Scientist: A lone phenylalanine sits among aliphatic and charged side chains at this site on VapC, a bacterial ribonuclease. Our binder is a 76-residue miniprotein.

The target sequence is MSGYLLDTNVISELAKTPPDRHVVTFLKTMDDLWVPVIALYEIEYGLQLLPQGRRRNSIAAVMAGFLDEYNERTLSLDGEAAEYAGGLRAEAHRSGRRLRIADALIAGIAAANDLALATRNVADFDYLPIEVTNPWQSA

The starting binder is SNKDAKFVFRELKKLVRKLKKEGADNEDIYLAALSLYPKLKKILEAKSPGGAPLGFSYIEAIDVYVKVMNGEDDDD

Modelled complex:
Amino acid sequence: MSGYLLDTNVISELAKTPPDRHVVTFLKTMDDLWVPVIALYEIEYGLQLLPQGRRRNSIAAVMAGFLDEYNERTLSLDGEAAEYAGGLRAEAHRSGRRLRIADALIAGIAAANDLALATRNVADFDYLPIEVTNPWQSA
Amino acid sequence: SNKDAKFVFRELKKLVRKLKKEGADNEDIYLAALSLYPKLKKILEAKSPGGAPLGFSYIEAIDVYVKVMNGEDDDD
């Protein structure tokens, strides 16, 4: 396990003024970081729900700057990732858990690419057979 | 190069410190820093034939803002 897939909440932290220093340090110091295509969807959806104005424009600018640098490290949802995601979501259901479809797709991409998942919401994923890290609590 | 990265970070740091001292809103300071970064990057890329790495990134520009705003960046 040598790299990290970034959950949307890690990327969206960069829109705070200032973002959490542990998250910034994690993103600065780790070399093998990847963005799931689902994060692009979730960021756009979240932006479109905000009222038009200065704050929405600010968040959009920050997100675009980061995502442009990670364009070559954005992972698609291919057939293998989709199959992993379906299996993981079924496993959650059988365990009495409600795994959101977006979270299942992100976890499926992580599994298909042998990546750890970086997320604030460790409890949403830690019962699944994927490695999970919380950048807010890293040194 | 290392000198190029130091120049970029010094210019970003100078801008953030100036605007903070002037009492600018935190969001305006952040956007100003992030608007200056690509201009500096573009200048240095024109001087870096063959696509050699410049030794800085968008995240490192954000790190400059965070350190100045949190008082973690000493001007010694």

Colleague: That is target F66, which the binder meets with its helix 3. All structures and binding effects here are computed, not measured. Each mutant is compared with the template, the best design so far.

Scientist: What does Y58->F do in binder helix 3?

Colleague: It is predicted to leave binding about the same, so the template stays. The hydrogen bond to the target V62 backbone goes, but the ring still lies against target G65, F66 and E69. The hydroxyl seems dispensable.

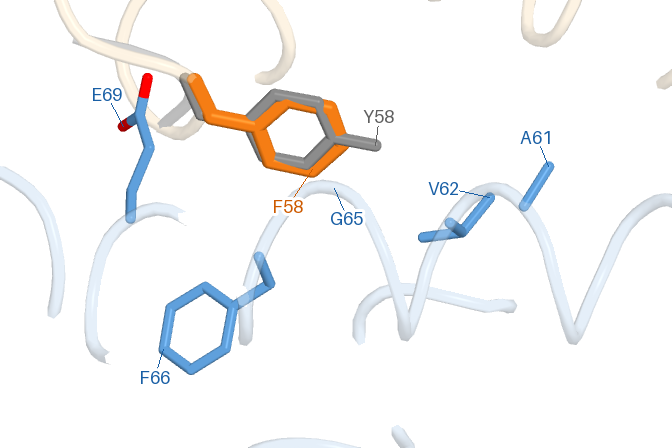
Y58->F near target V62, G65, F66 and E69, with the old side chain gray, the new one orange and target residues blue. In every panel, a dashed line is a polar contact in that particular model; the discussion ignores those that don't recur across predictions.

Scientist: And E27->L + Y58->V + I59->R + E60->D, across helices 2 and 3?

Colleague: These are predicted to impair binding greatly, and no reliable complex emerges. Binder I59 sat against target L14, L27 and F66, a greasy patch probably ill-suited to arginine, though any of the mutations could contribute.

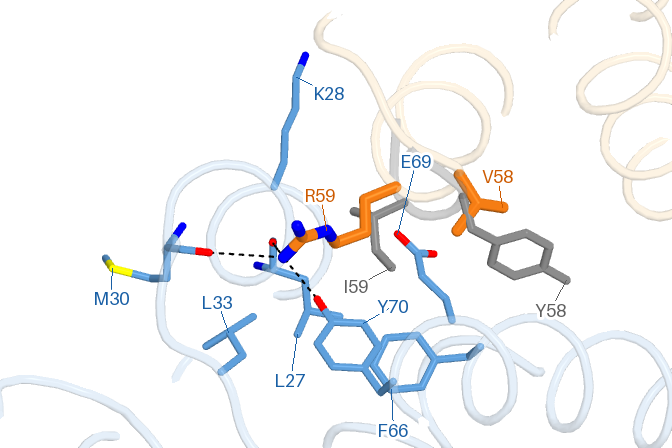
I59->R and Y58->V near target L27, K28, F66 and E69.

Scientist: What about Y65->A in helix 3?

Colleague: The mutation is predicted to impair binding. The tyrosine rested on target T17 and P18, and alanine makes no lasting contact. Proline rings stack well against aromatics, which a methyl group cannot imitate.

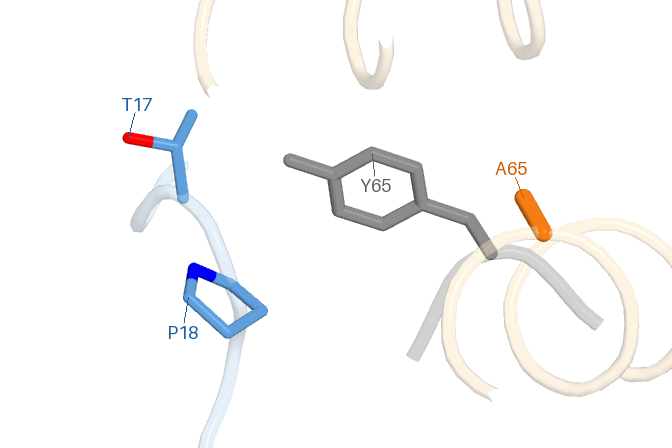
Y65->A beside target T17 and P18.

Scientist: Within that helix, how does I59->L + I62->L + D63->P + Y65->W fare?

Colleague: It is predicted to impair binding severely, leaving the placement uncertain. Both isoleucines touched target L14, and binder D63 paired with target K28. Proline removes that charge and may distort the helix, but its effect cannot be separated from the rest.

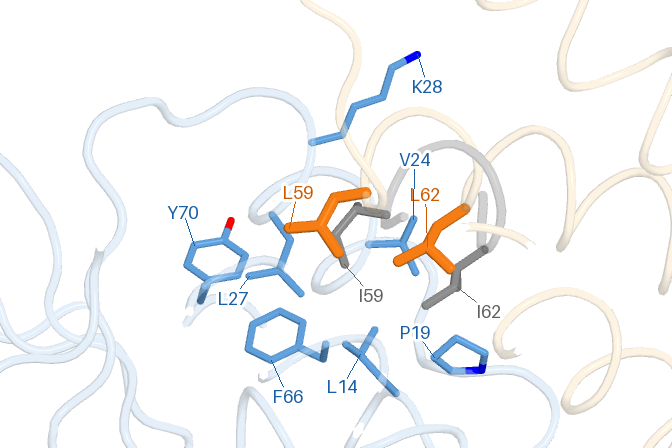
I59->L and I62->L near target L14, V24, L27 and F66.

Scientist: Take Y30->L + L34->N + E60->A + V66->I, in helices 2 and 3.

Colleague: Predicted binding is again greatly impaired, with no dependable pose. Binder Y30 hydrogen-bonded to the target L14 backbone, which leucine's side chain cannot do. Asparagine also puts a polar group where binder L34 met target V62. Both are plausible costs.

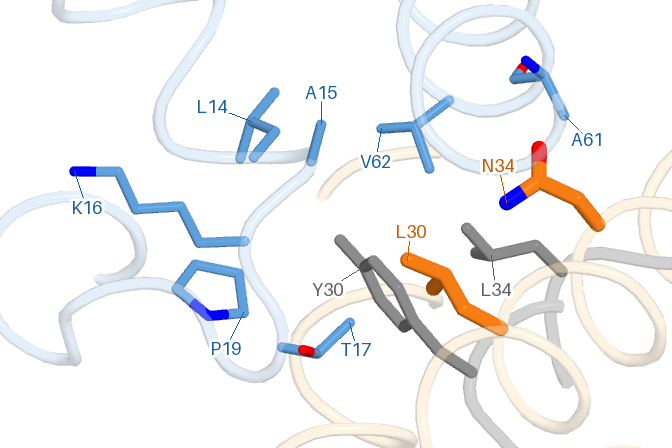
Y30->L and L34->N near target L14, T17 and V62.

Scientist: What happens with L31->M in helix 2?

Colleague: It is predicted to improve binding and becomes the template. Like leucine, methionine touches target S58. Meanwhile binder E27, Y30 and I59 gain contact with target R54, P19 and V24 respectively, though L34 and Y58 give up some contacts. The flexible side chain may let the helices settle better.

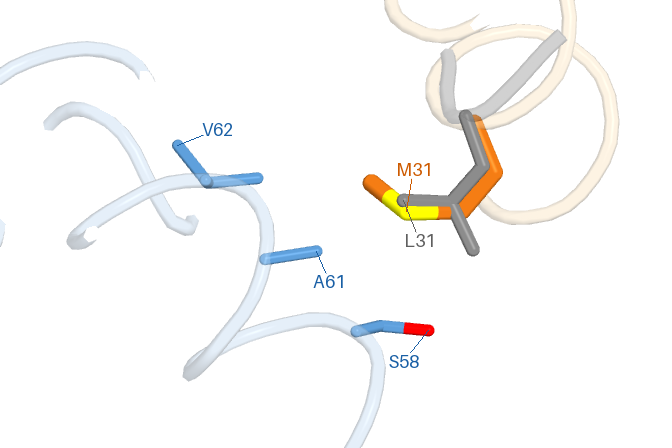
L31->M near target S58, A61 and V62.

Scientist: One turn earlier, what does E27->K do?

Colleague: This reversal is predicted to impair binding. The glutamate formed salt bridges with target R54 and R55 and a hydrogen bond to S58. Lysine merely touches target T17, and the arginines probably repel it.

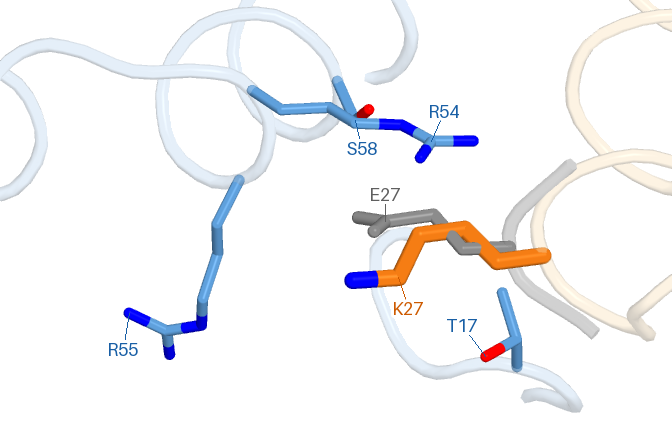
E27->K near target T17, R54, R55 and S58.

Scientist: And N26->D + M31->L + I43->K + E72->I, in helix 2 and the tail?

Colleague: Together they are predicted to impair binding. Position 26 loses its hydrogen bond to the target T17 backbone, and position 72 its salt bridge with target R21. The helpful methionine is also reverted, while position 43 stays off the interface. The blame may be shared.

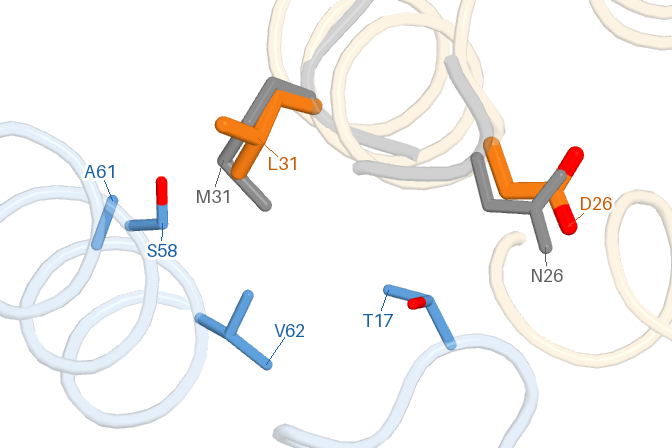
M31->L and N26->D near target T17, S58 and V62.

Scientist: How about E27->D + Y30->T + M31->A + L34->E, all along helix 2?

Colleague: That is predicted to impair binding sharply. Aspartate keeps the charge but bonds to target T17 instead of the arginines, perhaps for lack of reach. Threonine loses target L14, P19 and V62. A new hydrogen bond from binder E34 to target S58 does not rescue the mutant.

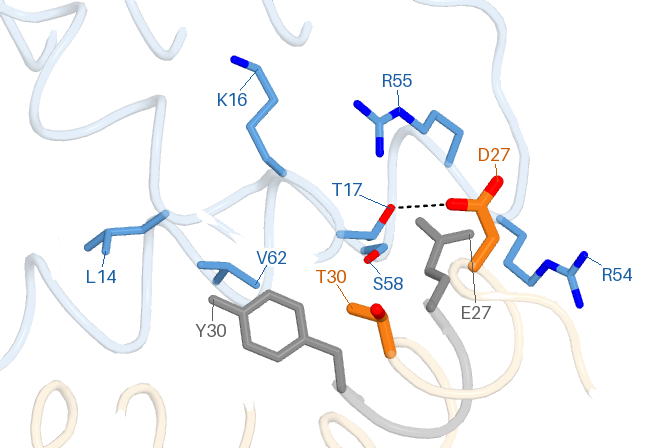
Y30->T and E27->D near target L14, T17, R54 and R55.

Scientist: What of R10->K + P38->K + G55->P + E60->D, spread over the helices and a loop?

Colleague: The set is predicted to improve binding and is carried forward. Binder K10 and P55 make no stable target contact, K38 grazes target A61 and G65, and D60 only brushes target K28. Binder Y58 and E72 gain packing on target V62 and R21. Prolines often suit loops better than mid-helix positions, so the benefit may be structural, but no mutation can be singled out.

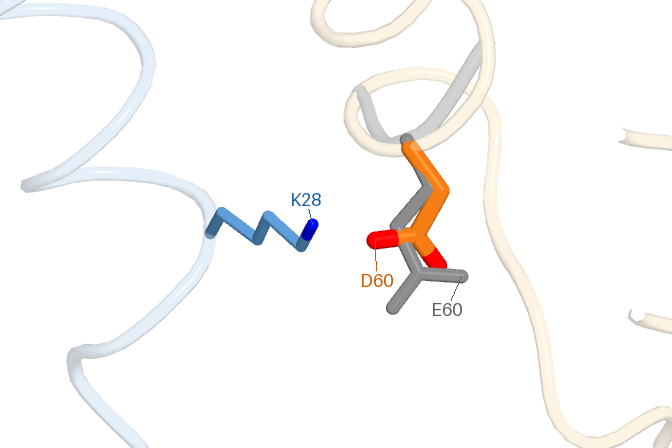
E60->D beside target K28.

Scientist: And S57->R, in the loop before helix 3?

Colleague: This is predicted to improve binding, giving a new template. Arginine, like serine, hardly touches target E69, although its charge complements that acid. Neighbouring binder Y58 gains a hydrogen bond to the target A61 backbone, so the effect may be indirect.

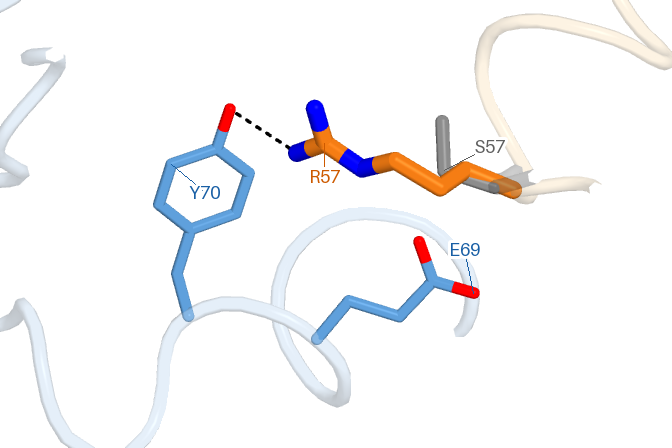
S57->R near target E69 and Y70.

Scientist: Back in helix 2, what does D28->Q + Y30->L + Y37->H + K41->R do?

Colleague: It is predicted to impair binding heavily. Position 28 loses its salt bridge with target R54, position 30 retains only target T17, and position 37 loses its hydrogen bond to target E69. Binder R41 pairs with that glutamate, apparently too little compensation.

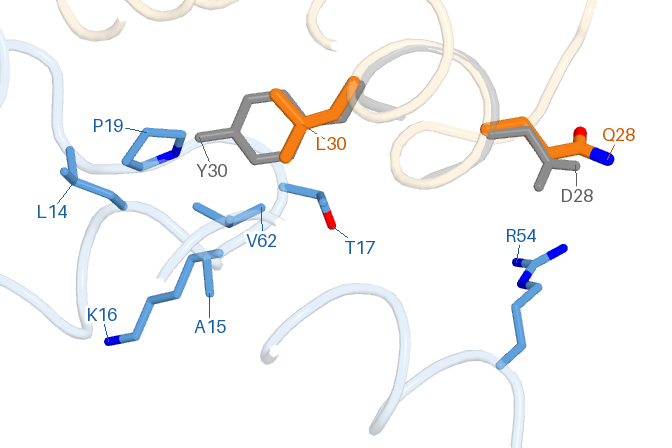
Y30->L and D28->Q near target L14, T17, P19 and R54.

Scientist: How does K67->Y fare in helix 3?

Colleague: It is predicted to impair binding. The lysine sat near the like charge of target K28, so removing it might seem helpful, and tyrosine finds no steady partner. The contacts do not explain this result.

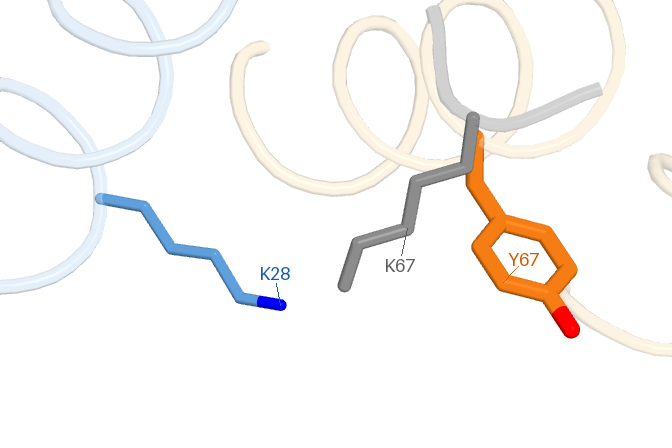
K67->Y near target K28.

Scientist: In the same helix, I59->M + I62->A + M69->Q + N70->E?

Colleague: Those are predicted to impair binding greatly, and the complex cannot be placed with confidence. Both isoleucines covered target L14 and V24, whereas positions 69 and 70 made little or no contact. Disturbed hydrophobic packing is the likelier cause.

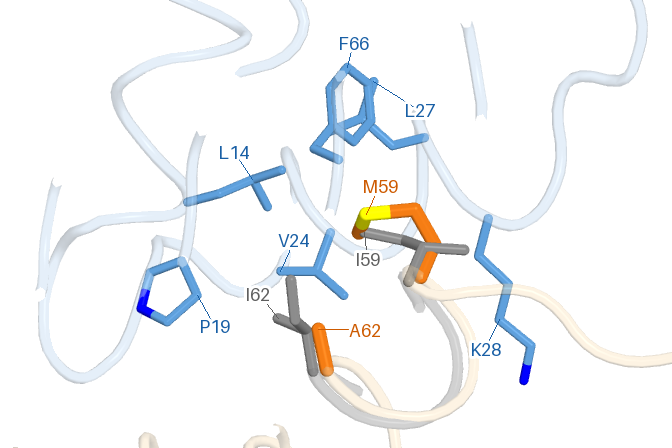
I59->M and I62->A near target L14, V24 and L27.

Scientist: What does Y65->E do in that helix?

Colleague: Binding is predicted to be severely impaired. Glutamate abandons target T17, P18 and P19, and binder Y30 loses its hydrogen bond to target L14. As with alanine, the missing ring probably matters, and a charge is a poor match for prolines.

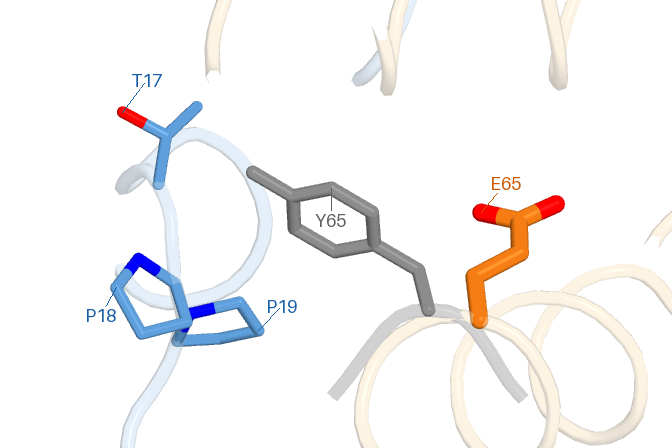
Y65->E beside target T17, P18 and P19.

Scientist: And D25->S, in the loop before helix 2?

Colleague: Predicted binding is essentially unchanged, and the template keeps its aspartate. The salt bridge with target R54 disappears, while binder N26 gains a hydrogen bond to the target T17 backbone. That bridge seems expendable, perhaps because other binder acids also meet the arginine.

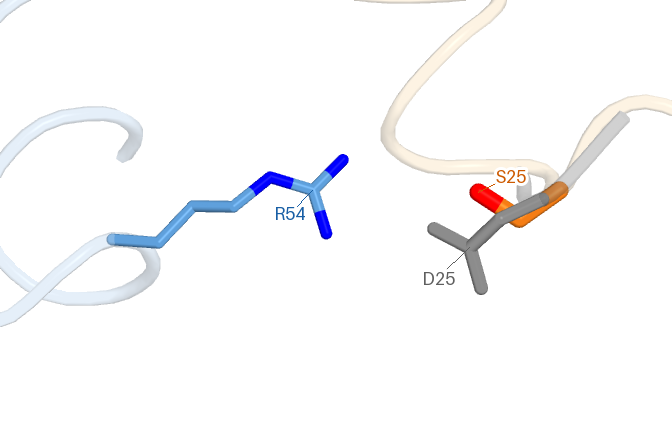
D25->S near target R54.

Scientist: What about D25->Y + E27->Q + Y65->F + V66->Y, from that loop through helix 3?

Colleague: The combination is predicted to impair binding greatly. Positions 25 and 27 lose their salt bridges to the target arginines. Binder F65 keeps only target P18, and Y66 trades target P19 for P18. Charge pairing and packing suffer together, so the cause is unresolved.

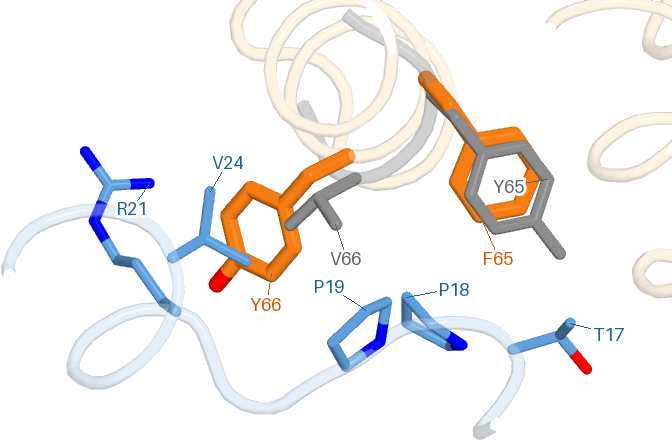
V66->Y and Y65->F near target T17, P18, P19 and R21.

Scientist: And D25->W in that loop?

Colleague: It is predicted to impair binding drastically, with no trustworthy pose. Serine gave up the same bridge to target R54 harmlessly, so tryptophan's bulk or its effect on the loop is the likelier problem.

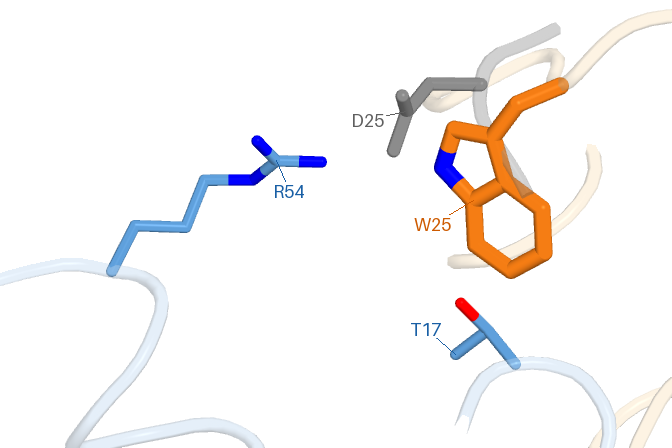
D25->W, laid onto the template's pose, near target T17 and R54.

Scientist: Which design comes out best?

Colleague: The one carrying R10->K + L31->M + P38->K + G55->P + S57->R + E60->D. It is predicted to bind far better than the start, with a confidently modelled interface.

Its sequence is SNKDAKFVFKELKKLVRKLKKEGADNEDIYMAALSLYKKLKKILEAKSPGGAPLPFRYIDAIDVYVKVMNGEDDDD

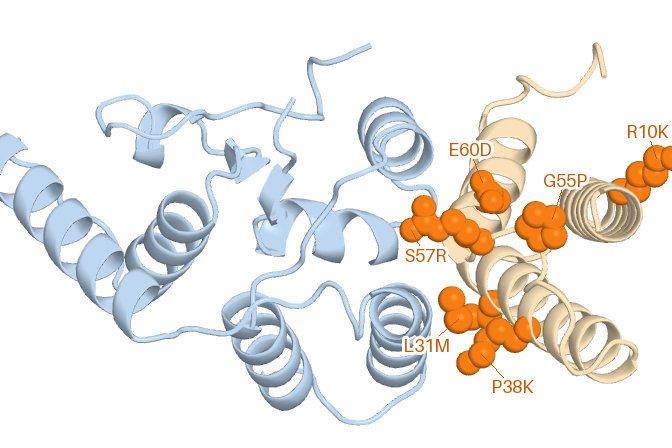
The whole final complex, with the target pale blue, the binder pale orange and the mutated side chains as orange spheres.

Scientist: So what does this target want from a binder?

Colleague: The predictions favor tyrosine at binder position 65 against the target's T17–P19 loop, and glutamate at 27 facing target R54 and R55. They favor methionine at 31 and arginine at 57, and accept either tyrosine or phenylalanine at 58 against target F66.

The best design also keeps I59 and I62 on target L14 and V24, Y30 bonded to the target L14 backbone, and D63 paired with target K28. These positions change only in groups, so their individual importance is less certain.

The predictions argue against alanine or glutamate at binder position 65, lysine at 27, tyrosine at 67 and bulky aromatics at 25.